Biochemist: The target is a VOC domain-containing protein from Alphaproteobacteria: MPWFEIYVEDMKRARKFYEGLLGVELNLEDMPGGEMEMYLFPGEMSLPRAAGALIKHPMRKPNEQGHLLYFSVPDCATTAEWAAEAGVPVFVEKQSIGEHGFIAIIGDSEGNAVGLHSWV

The starting minibinder is: SNVIVIEIDKDGEPKAHYYFDENLSEKKKKKYRKYGEKLVKEYRKYEKEFKEYYKKYPDERPPFIFTVPN

The two are predicted to dock like this:
Amino acid sequence: MPWFEIYVEDMKRARKFYEGLLGVELNLEDMPGGEMEMYLFPGEMSLPRAAGALIKHPMRKPNEQGHLLYFSVPDCATTAEWAAEAGVPVFVEKQSIGEHGFIAIIGDSEGNAVGLHSWV
Amino acid sequence: SNVIVIEIDKDGEPKAHYYFDENLSEKKKKKYRKYGEKLVKEYRKYEKEFKEYYKKYPDERPPFIFTVPN
């Protein structure tokens, strides 16, 4: 899985959202040059696990990443409920994708759309 | 929602699966099946890496999911 990027307007707000949504801790990546802020999702850079980051850059805006990114969660309905209570829209409620489990689609704190996947 | 799922089997071979809404046109189904074939070709480039990874972590095979519009 390739490297993914999520562009954000407010890094503090975005970190709080994704750390709560996924139950993870994001880590500051030290960026020489000072023009952007970057926080890494936990994971390995090698396939099949992807690594990715929240990025605040003056020339990048939310939704510039092109296609919908899917995060694996224990139960996408439960995660979508947490997101709704946090004040973001739920665009697609838990939907079966047959033998490959379930998906949901939510907004994030920054106006991005993100996908959720679970086996149950 | 309309999705293409790329599943990587234990040998690292990618396979496409298609989950389309009832109202998706046949023209778009054909377009998205072609897109799924392109995705399979891209993921096949990593067949060896996937196979080696699944030897170490045999229970970690999440699908790759691609949403496509109506």
């Amino acid at each position: 899985m390739p490297w993914f990027e999520i562009y954000v307007e407010d890094m503090k707000r975005a970190r709080k959202f994704y750390e709560g949504l996924l139950g993870v801790e994001l880590n500051l990546e030290d960026m020489p040059g000072g023009e952007m802020e970057m926080y890494l999702f936990p994971g390995e850079m090698s396939l099949p696990r992807a690594a990715g980051a929240l990025i605040k850059h003056p020339m990048r805006k939310p939704n510039e990443q092109g296609h919908l990114l899917y995060f694996s969660v224990p139960d996408c309905a439960t995660t979508a409920e947490w997101a709704a209570e946090a004040g973001v829209p739920v665009f697609v409620e838990k939907q079966s994708i047959g033998e490959h489990g379930f998906i949901a689609i939510i907004g994030d704190s920054e106006g991005n759309a993100v996908g959720l996947h679970s086996w149950v | 929602s309309n999705v293409i799922v790329i599943e990587i089997d234990k040998d690292g071979e990618p396979k496409a699966h298609y989950y389309f809404d009832e109202n998706l046109s046949e023209k778009k189904k054909k377009k998205y099946r072609k897109y799924g074939e392109k995705l399979v070709k891209e993921y096949r480039k990593y067949e060896k890496e996937f196979k080696e990874y699944y030897k170490k972590y045999p229970d970690e095979r999440p699908p790759f999911i691609f949403t496509v519009p109506n």

Where does it sit?

Structural biologist: On target strands carrying Tyr70, Gln95, Ile97, His100 and His117, and loops carrying Leu47, Pro48, Glu99 and Trp119. The structures and binding effects, however believable, are computed rather than measured. Each design is compared with the template, the best so far, which changes only when I say so.

Biochemist: What about H17R with Y19L, in the binder's second strand?

Structural biologist: His17 rests on target His100. Tyr19 lies against Ile97 and Gly98, hydrogen bonding to His100 and the Ile97 backbone. The design ranks lower, with no reliable placement on the target. Leucine cannot make those bonds, though arginine may share the blame.

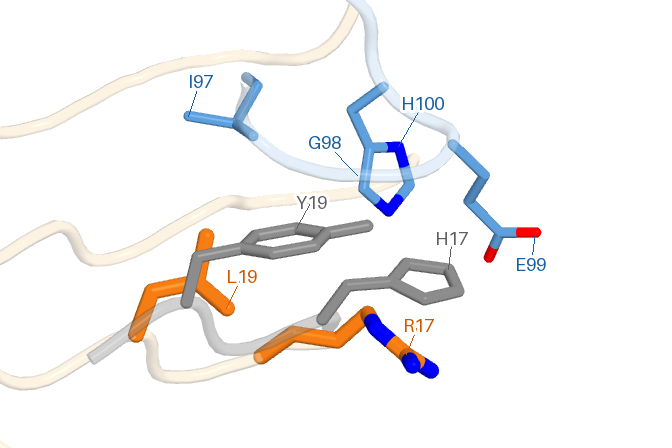
Y19L and H17R beside target Ile97, Gly98, Glu99 and His100, with old side chains gray, new ones orange and target residues blue. Throughout, dashed lines are the polar contacts of just the one model drawn; the description keeps to bonds found in a majority of the models.

Biochemist: And Y54D with F64W?

Structural biologist: Tyr54, in the binder's helix, contacts target Pro48, which Phe64 in the third strand only grazes. The calculation disfavors the pair and finds no dependable pose. Either a charge replacing a ring or tryptophan's bulk could be responsible.

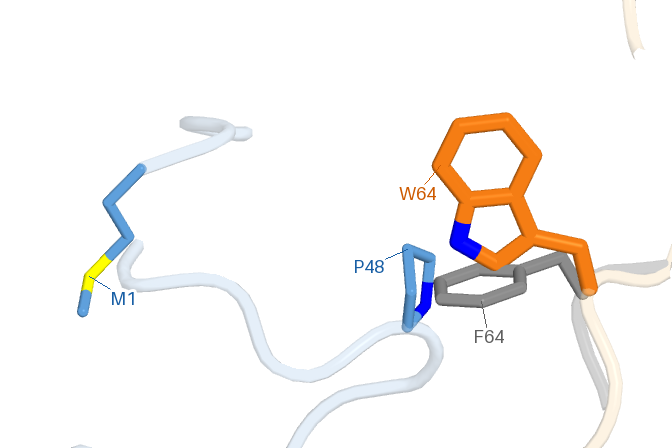
F64W near target Met1 and Pro48.

Biochemist: What does R61K do?

Structural biologist: Arg61, in a binder loop, just brushes target Trp119. The ranking is essentially unchanged. Lysine keeps the positive charge and the same marginal contact.

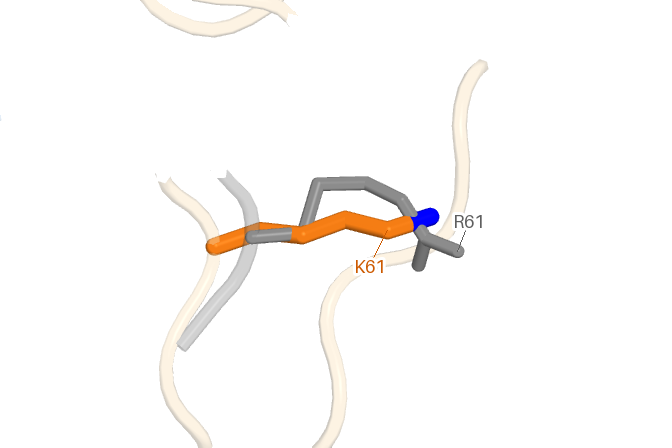
R61K, with no target residue close enough to draw.

Biochemist: How about Y53M with I65V?

Structural biologist: The helix's Tyr53 leans on target Leu47 and Pro48, and the third strand's Ile65 on Tyr70 and His117. By the model, this design is less likely to bind, and its position is uncertain. Both replacements probably reduce packing surface, but their effects cannot be separated.

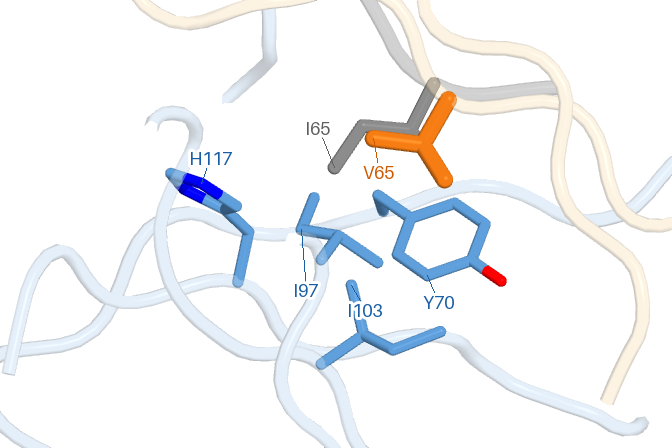
I65V among target Tyr70, Ile97, Ile103 and His117.

Biochemist: And P63F?

Structural biologist: Pro63, in the third strand, touches target His117 and Trp119. The replacement is predicted to stabilize the complex greatly, and this becomes the template. Phenylalanine also reaches Leu47 and His100, apparently filling a hydrophobic and aromatic pocket, and it gives the strand a backbone NH.

Nearby contacts shift. Binder Phe50 and Tyr54 leave Pro48, while Tyr53 leaves Leu47 and hydrogen bonds to the Arg49 backbone. Target Glu44 gains a salt bridge from Lys56 and a hydrogen bond from Tyr57.

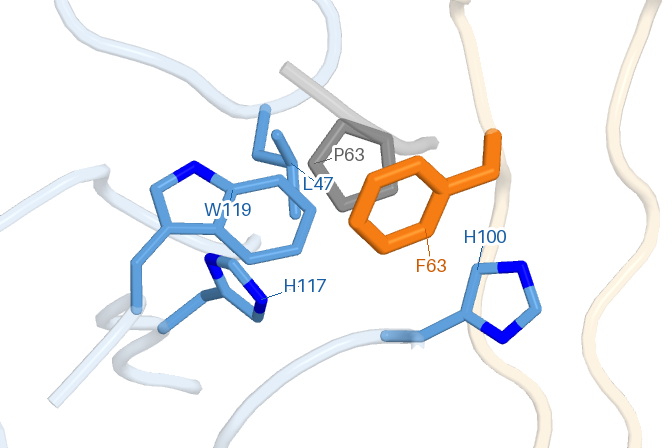
P63F among target Leu47, His100, His117 and Trp119.

Biochemist: What happens with F50L?

Structural biologist: Phe50, in the helix, now has no lasting target contact. The design is inferior by the score. Leucine makes none either, yet binder Ile65 loses target Ile103, and Phe66 loses target His67. Perhaps the ring supports the third strand from within the binder.

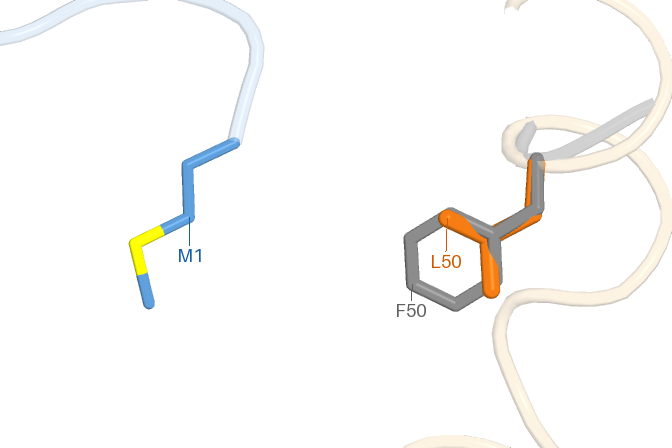
F50L near target Met1.

Biochemist: And Y53L with F63I?

Structural biologist: Tyr53 lies against target Pro48 and Arg49, bonding to the latter's backbone, while Phe63 occupies its pocket. This pair ranks far lower. Leu53 keeps only Pro48, Ile63 only His117 and Trp119, and the links to Glu44 disappear. Losing both rings probably loosens the helix and the pocket together.

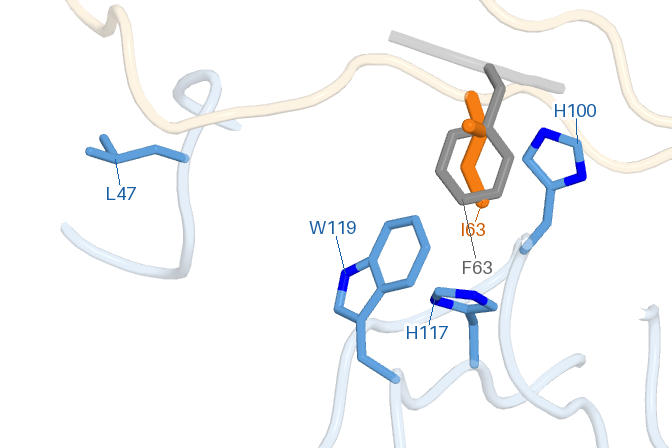
F63I among target Leu47, His100, His117 and Trp119.

Biochemist: What about F64V?

Structural biologist: Phe64 now sits against target Pro48. Valine is disfavored by the calculation. It still touches Pro48, while binder Ile65 shifts from Ile103 to His117. A smaller side chain may cover the proline less well, though the contacts do not settle it.

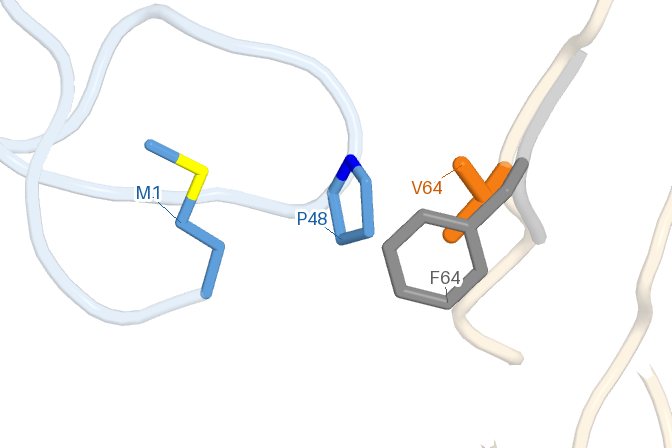
F64V near target Met1 and Pro48.

Biochemist: And F63L?

Structural biologist: Phe63 contacts target Leu47, His100, His117 and Trp119. The model makes the leucine version less likely to bind. It misses Leu47, and binder Ile65 loses Ile97, suggesting that leucine underfills the pocket and lets the strand shift.

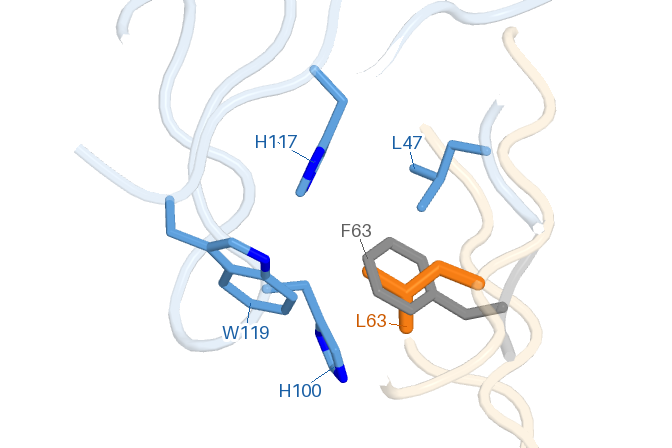
F63L among target Leu47, His100, His117 and Trp119.

Biochemist: How does F63W fare?

Structural biologist: It replaces the same pocket ring, and is predicted to destabilize the complex severely. Tryptophan keeps phenylalanine's partners, but binder Pro62, Ile65 and Phe66 lose target Pro48, Ile97 and His67, respectively. The larger ring probably pries the strand away.

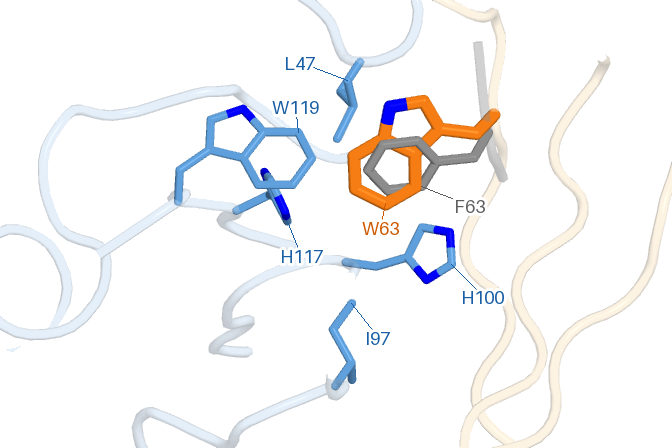
F63W among target Leu47, Ile97, His100, His117 and Trp119.

Biochemist: What about P62L?

Structural biologist: Pro62, at the start of the third strand, rests on target Pro48. Leucine is superior by the score and enters the template. It keeps that contact, while binder Arg61 gains a salt bridge to Glu99 and a hydrogen bond to His100. Removing proline's backbone constraint may let the preceding loop approach the target.

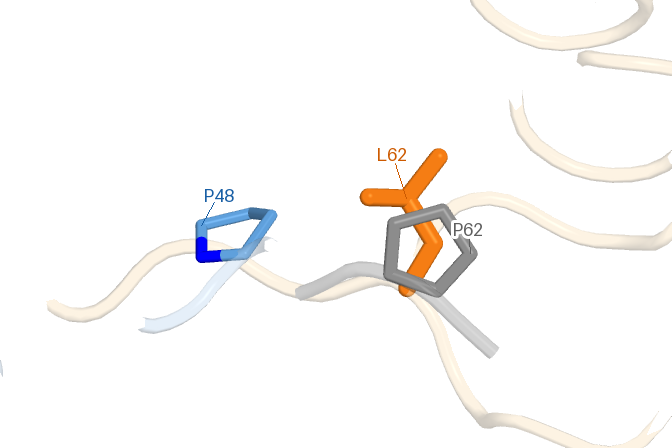
P62L beside target Pro48.

Biochemist: And F63L on this template?

Structural biologist: Phe63 has the same pocket partners as before. The design ranks lower. Leucine retains only target His100 and Trp119, and hydrogen bonds from binder Tyr53 to Arg49 and Arg61 to His100 disappear. Again, it seems too small to anchor the region.

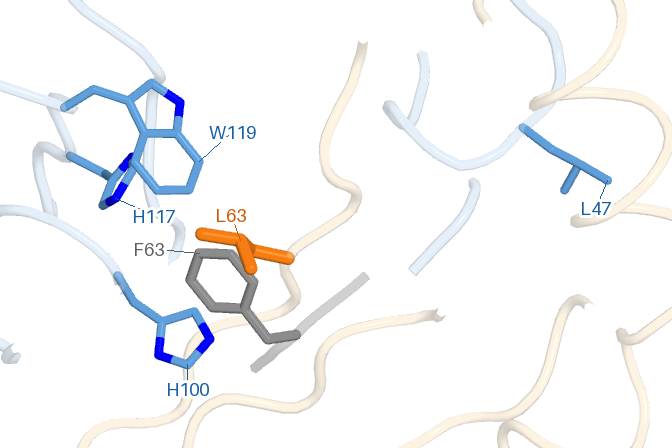
F63L beside target Leu47, His100, His117 and Trp119.

Biochemist: What does F63N do?

Structural biologist: It puts a small amide where the ring meets target Leu47, His100, His117 and Trp119. The calculation strongly disfavors it. Asparagine touches only Trp119, and binder Tyr57 and Glu60 stop packing against Arg49. A short polar group presumably cannot replace the ring's hydrophobic surface.

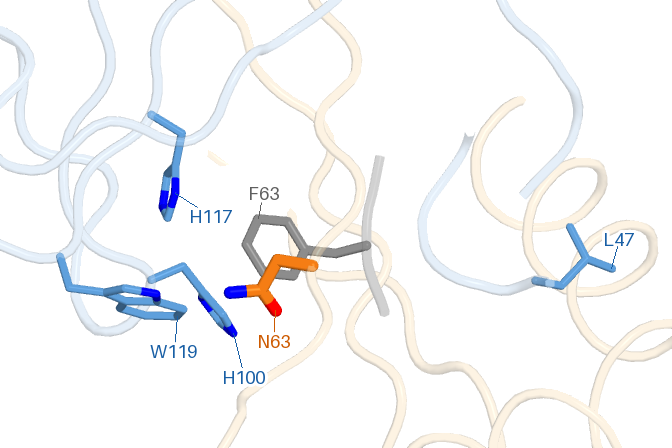
F63N among target Leu47, His100, His117 and Trp119.

Biochemist: And A16P with H17F?

Structural biologist: In the second strand, Ala16 has no persistent target contact, and His17 lies on His100. The pair is more likely to bind, by the model, and both join the template. Phe17 covers target Glu99 as well as His100, while Pro16 stays off the interface. Broader packing or a stiffer backbone could explain it, and neither replacement appears alone.

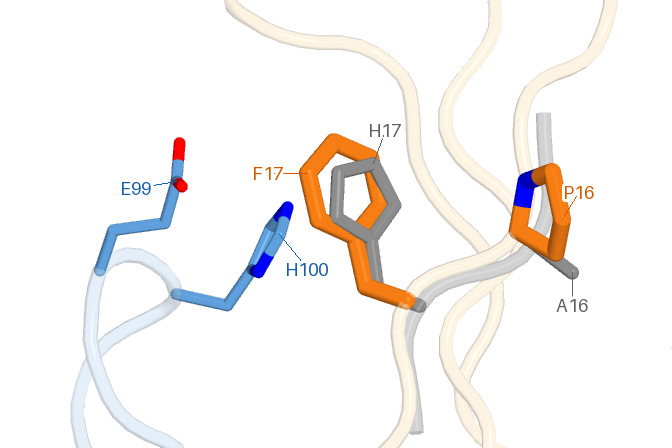
H17F and A16P near target Glu99 and His100.

Biochemist: How about S1T with E7D?

Structural biologist: Ser1, at the binder's tip, makes a backbone hydrogen bond to target Gln95. Glu7, in the first strand, bonds to His100 but sits near the like-charged Glu99. By the score, the design is inferior. Both bonds survive, Thr1 adds Val92, and Asp7 also rests on His100, no longer crowding Glu99. Binder Ile65 loses Ile97, but the contacts offer no clear explanation.

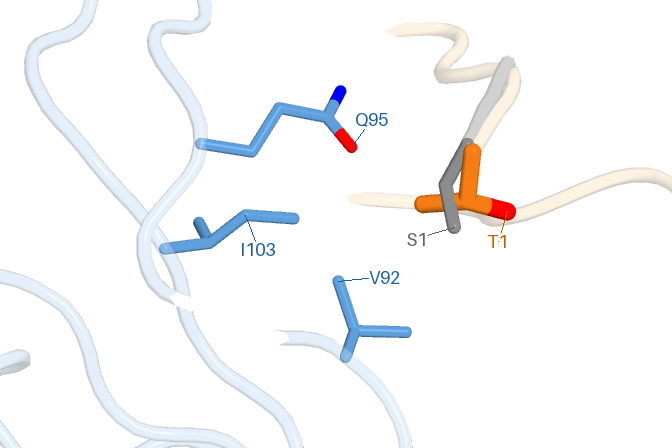
S1T near target Val92, Gln95 and Ile103.

Biochemist: And Y53F with F63I?

Structural biologist: Tyr53 touches target Met1, Pro48 and Arg49, bonding to the Arg49 backbone, and Phe63 sits in its pocket. Together the replacements are predicted to destabilize the complex. Phe53, lacking the hydroxyl, keeps only packing against Arg49. Ile63 misses His100, and binder Lys56 loses its salt bridge to Glu44. Either replacement could be responsible.

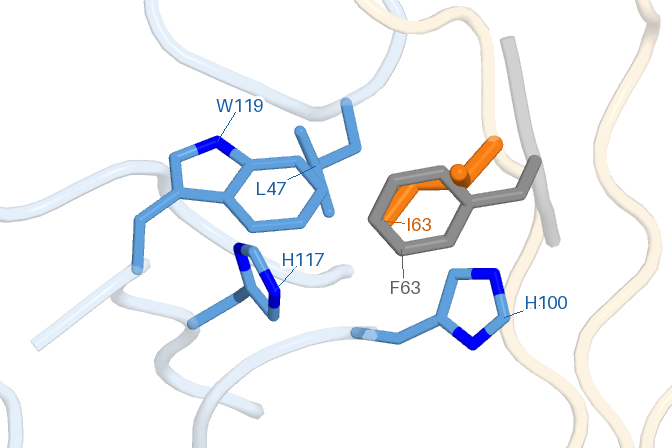
F63I beside target Leu47, His100, His117 and Trp119.

Biochemist: What about Y54K?

Structural biologist: Tyr54, in the helix, has no regular target contact in this template. The design ranks much lower. Lysine makes none either, but neighboring Tyr53 loses its hold on target Pro48 and Arg49. The ring at 54 probably helps position the helix.

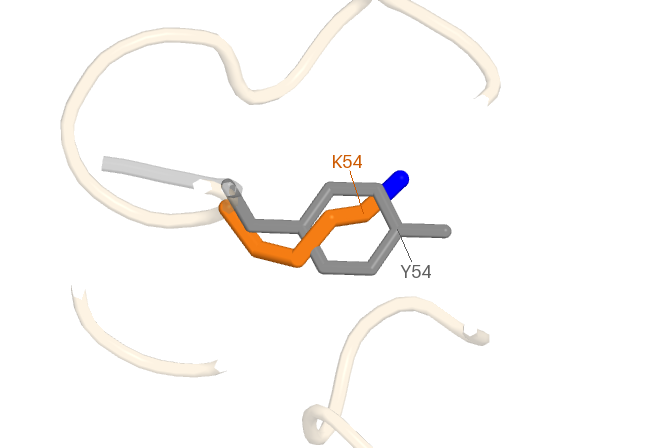
Y54K, with no target residue close enough to draw.

Biochemist: Which design is best overall?

Structural biologist: The one combining A16P, H17F, P62L and P63F. It ranks far above the start, with a confidently predicted interface: SNVIVIEIDKDGEPKPFYYFDENLSEKKKKKYRKYGEKLVKEYRKYEKEFKEYYKKYPDERLFFIFTVPN

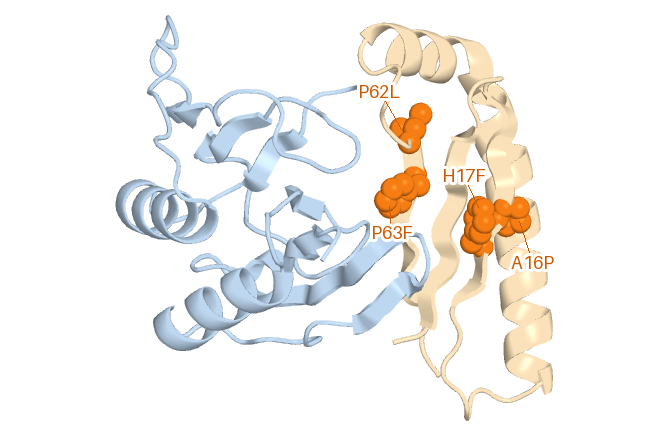
The whole final complex, with the target pale blue, the binder pale orange and the changed side chains as orange spheres.

Biochemist: So what does this target want from a binder?

Structural biologist: Above all, the predictions favor phenylalanine at binder position 63, among target Leu47, His100, His117 and Trp119. Flanking it, they favor Leu62 and Phe64 against Pro48, with Arg61 reaching Glu99 and His100.

The favored design also covers the target's Ile97 to His100 stretch with hydrophobic Val3, Val5, Phe17 and Ile65, plus the hydrogen-bonding Tyr19. Binder Tyr53, Lys56, Tyr57 and Glu60 provide polar partners for target Glu44 and Arg49. Support for many of these is indirect, coming from paired replacements or contacts alone.

The predictions argue against smaller, polar or bulkier side chains at 63, and against valine at 64. They also favor keeping the aromatic rings of Phe50 and Tyr54, which seem to support the interface without steadily touching the target.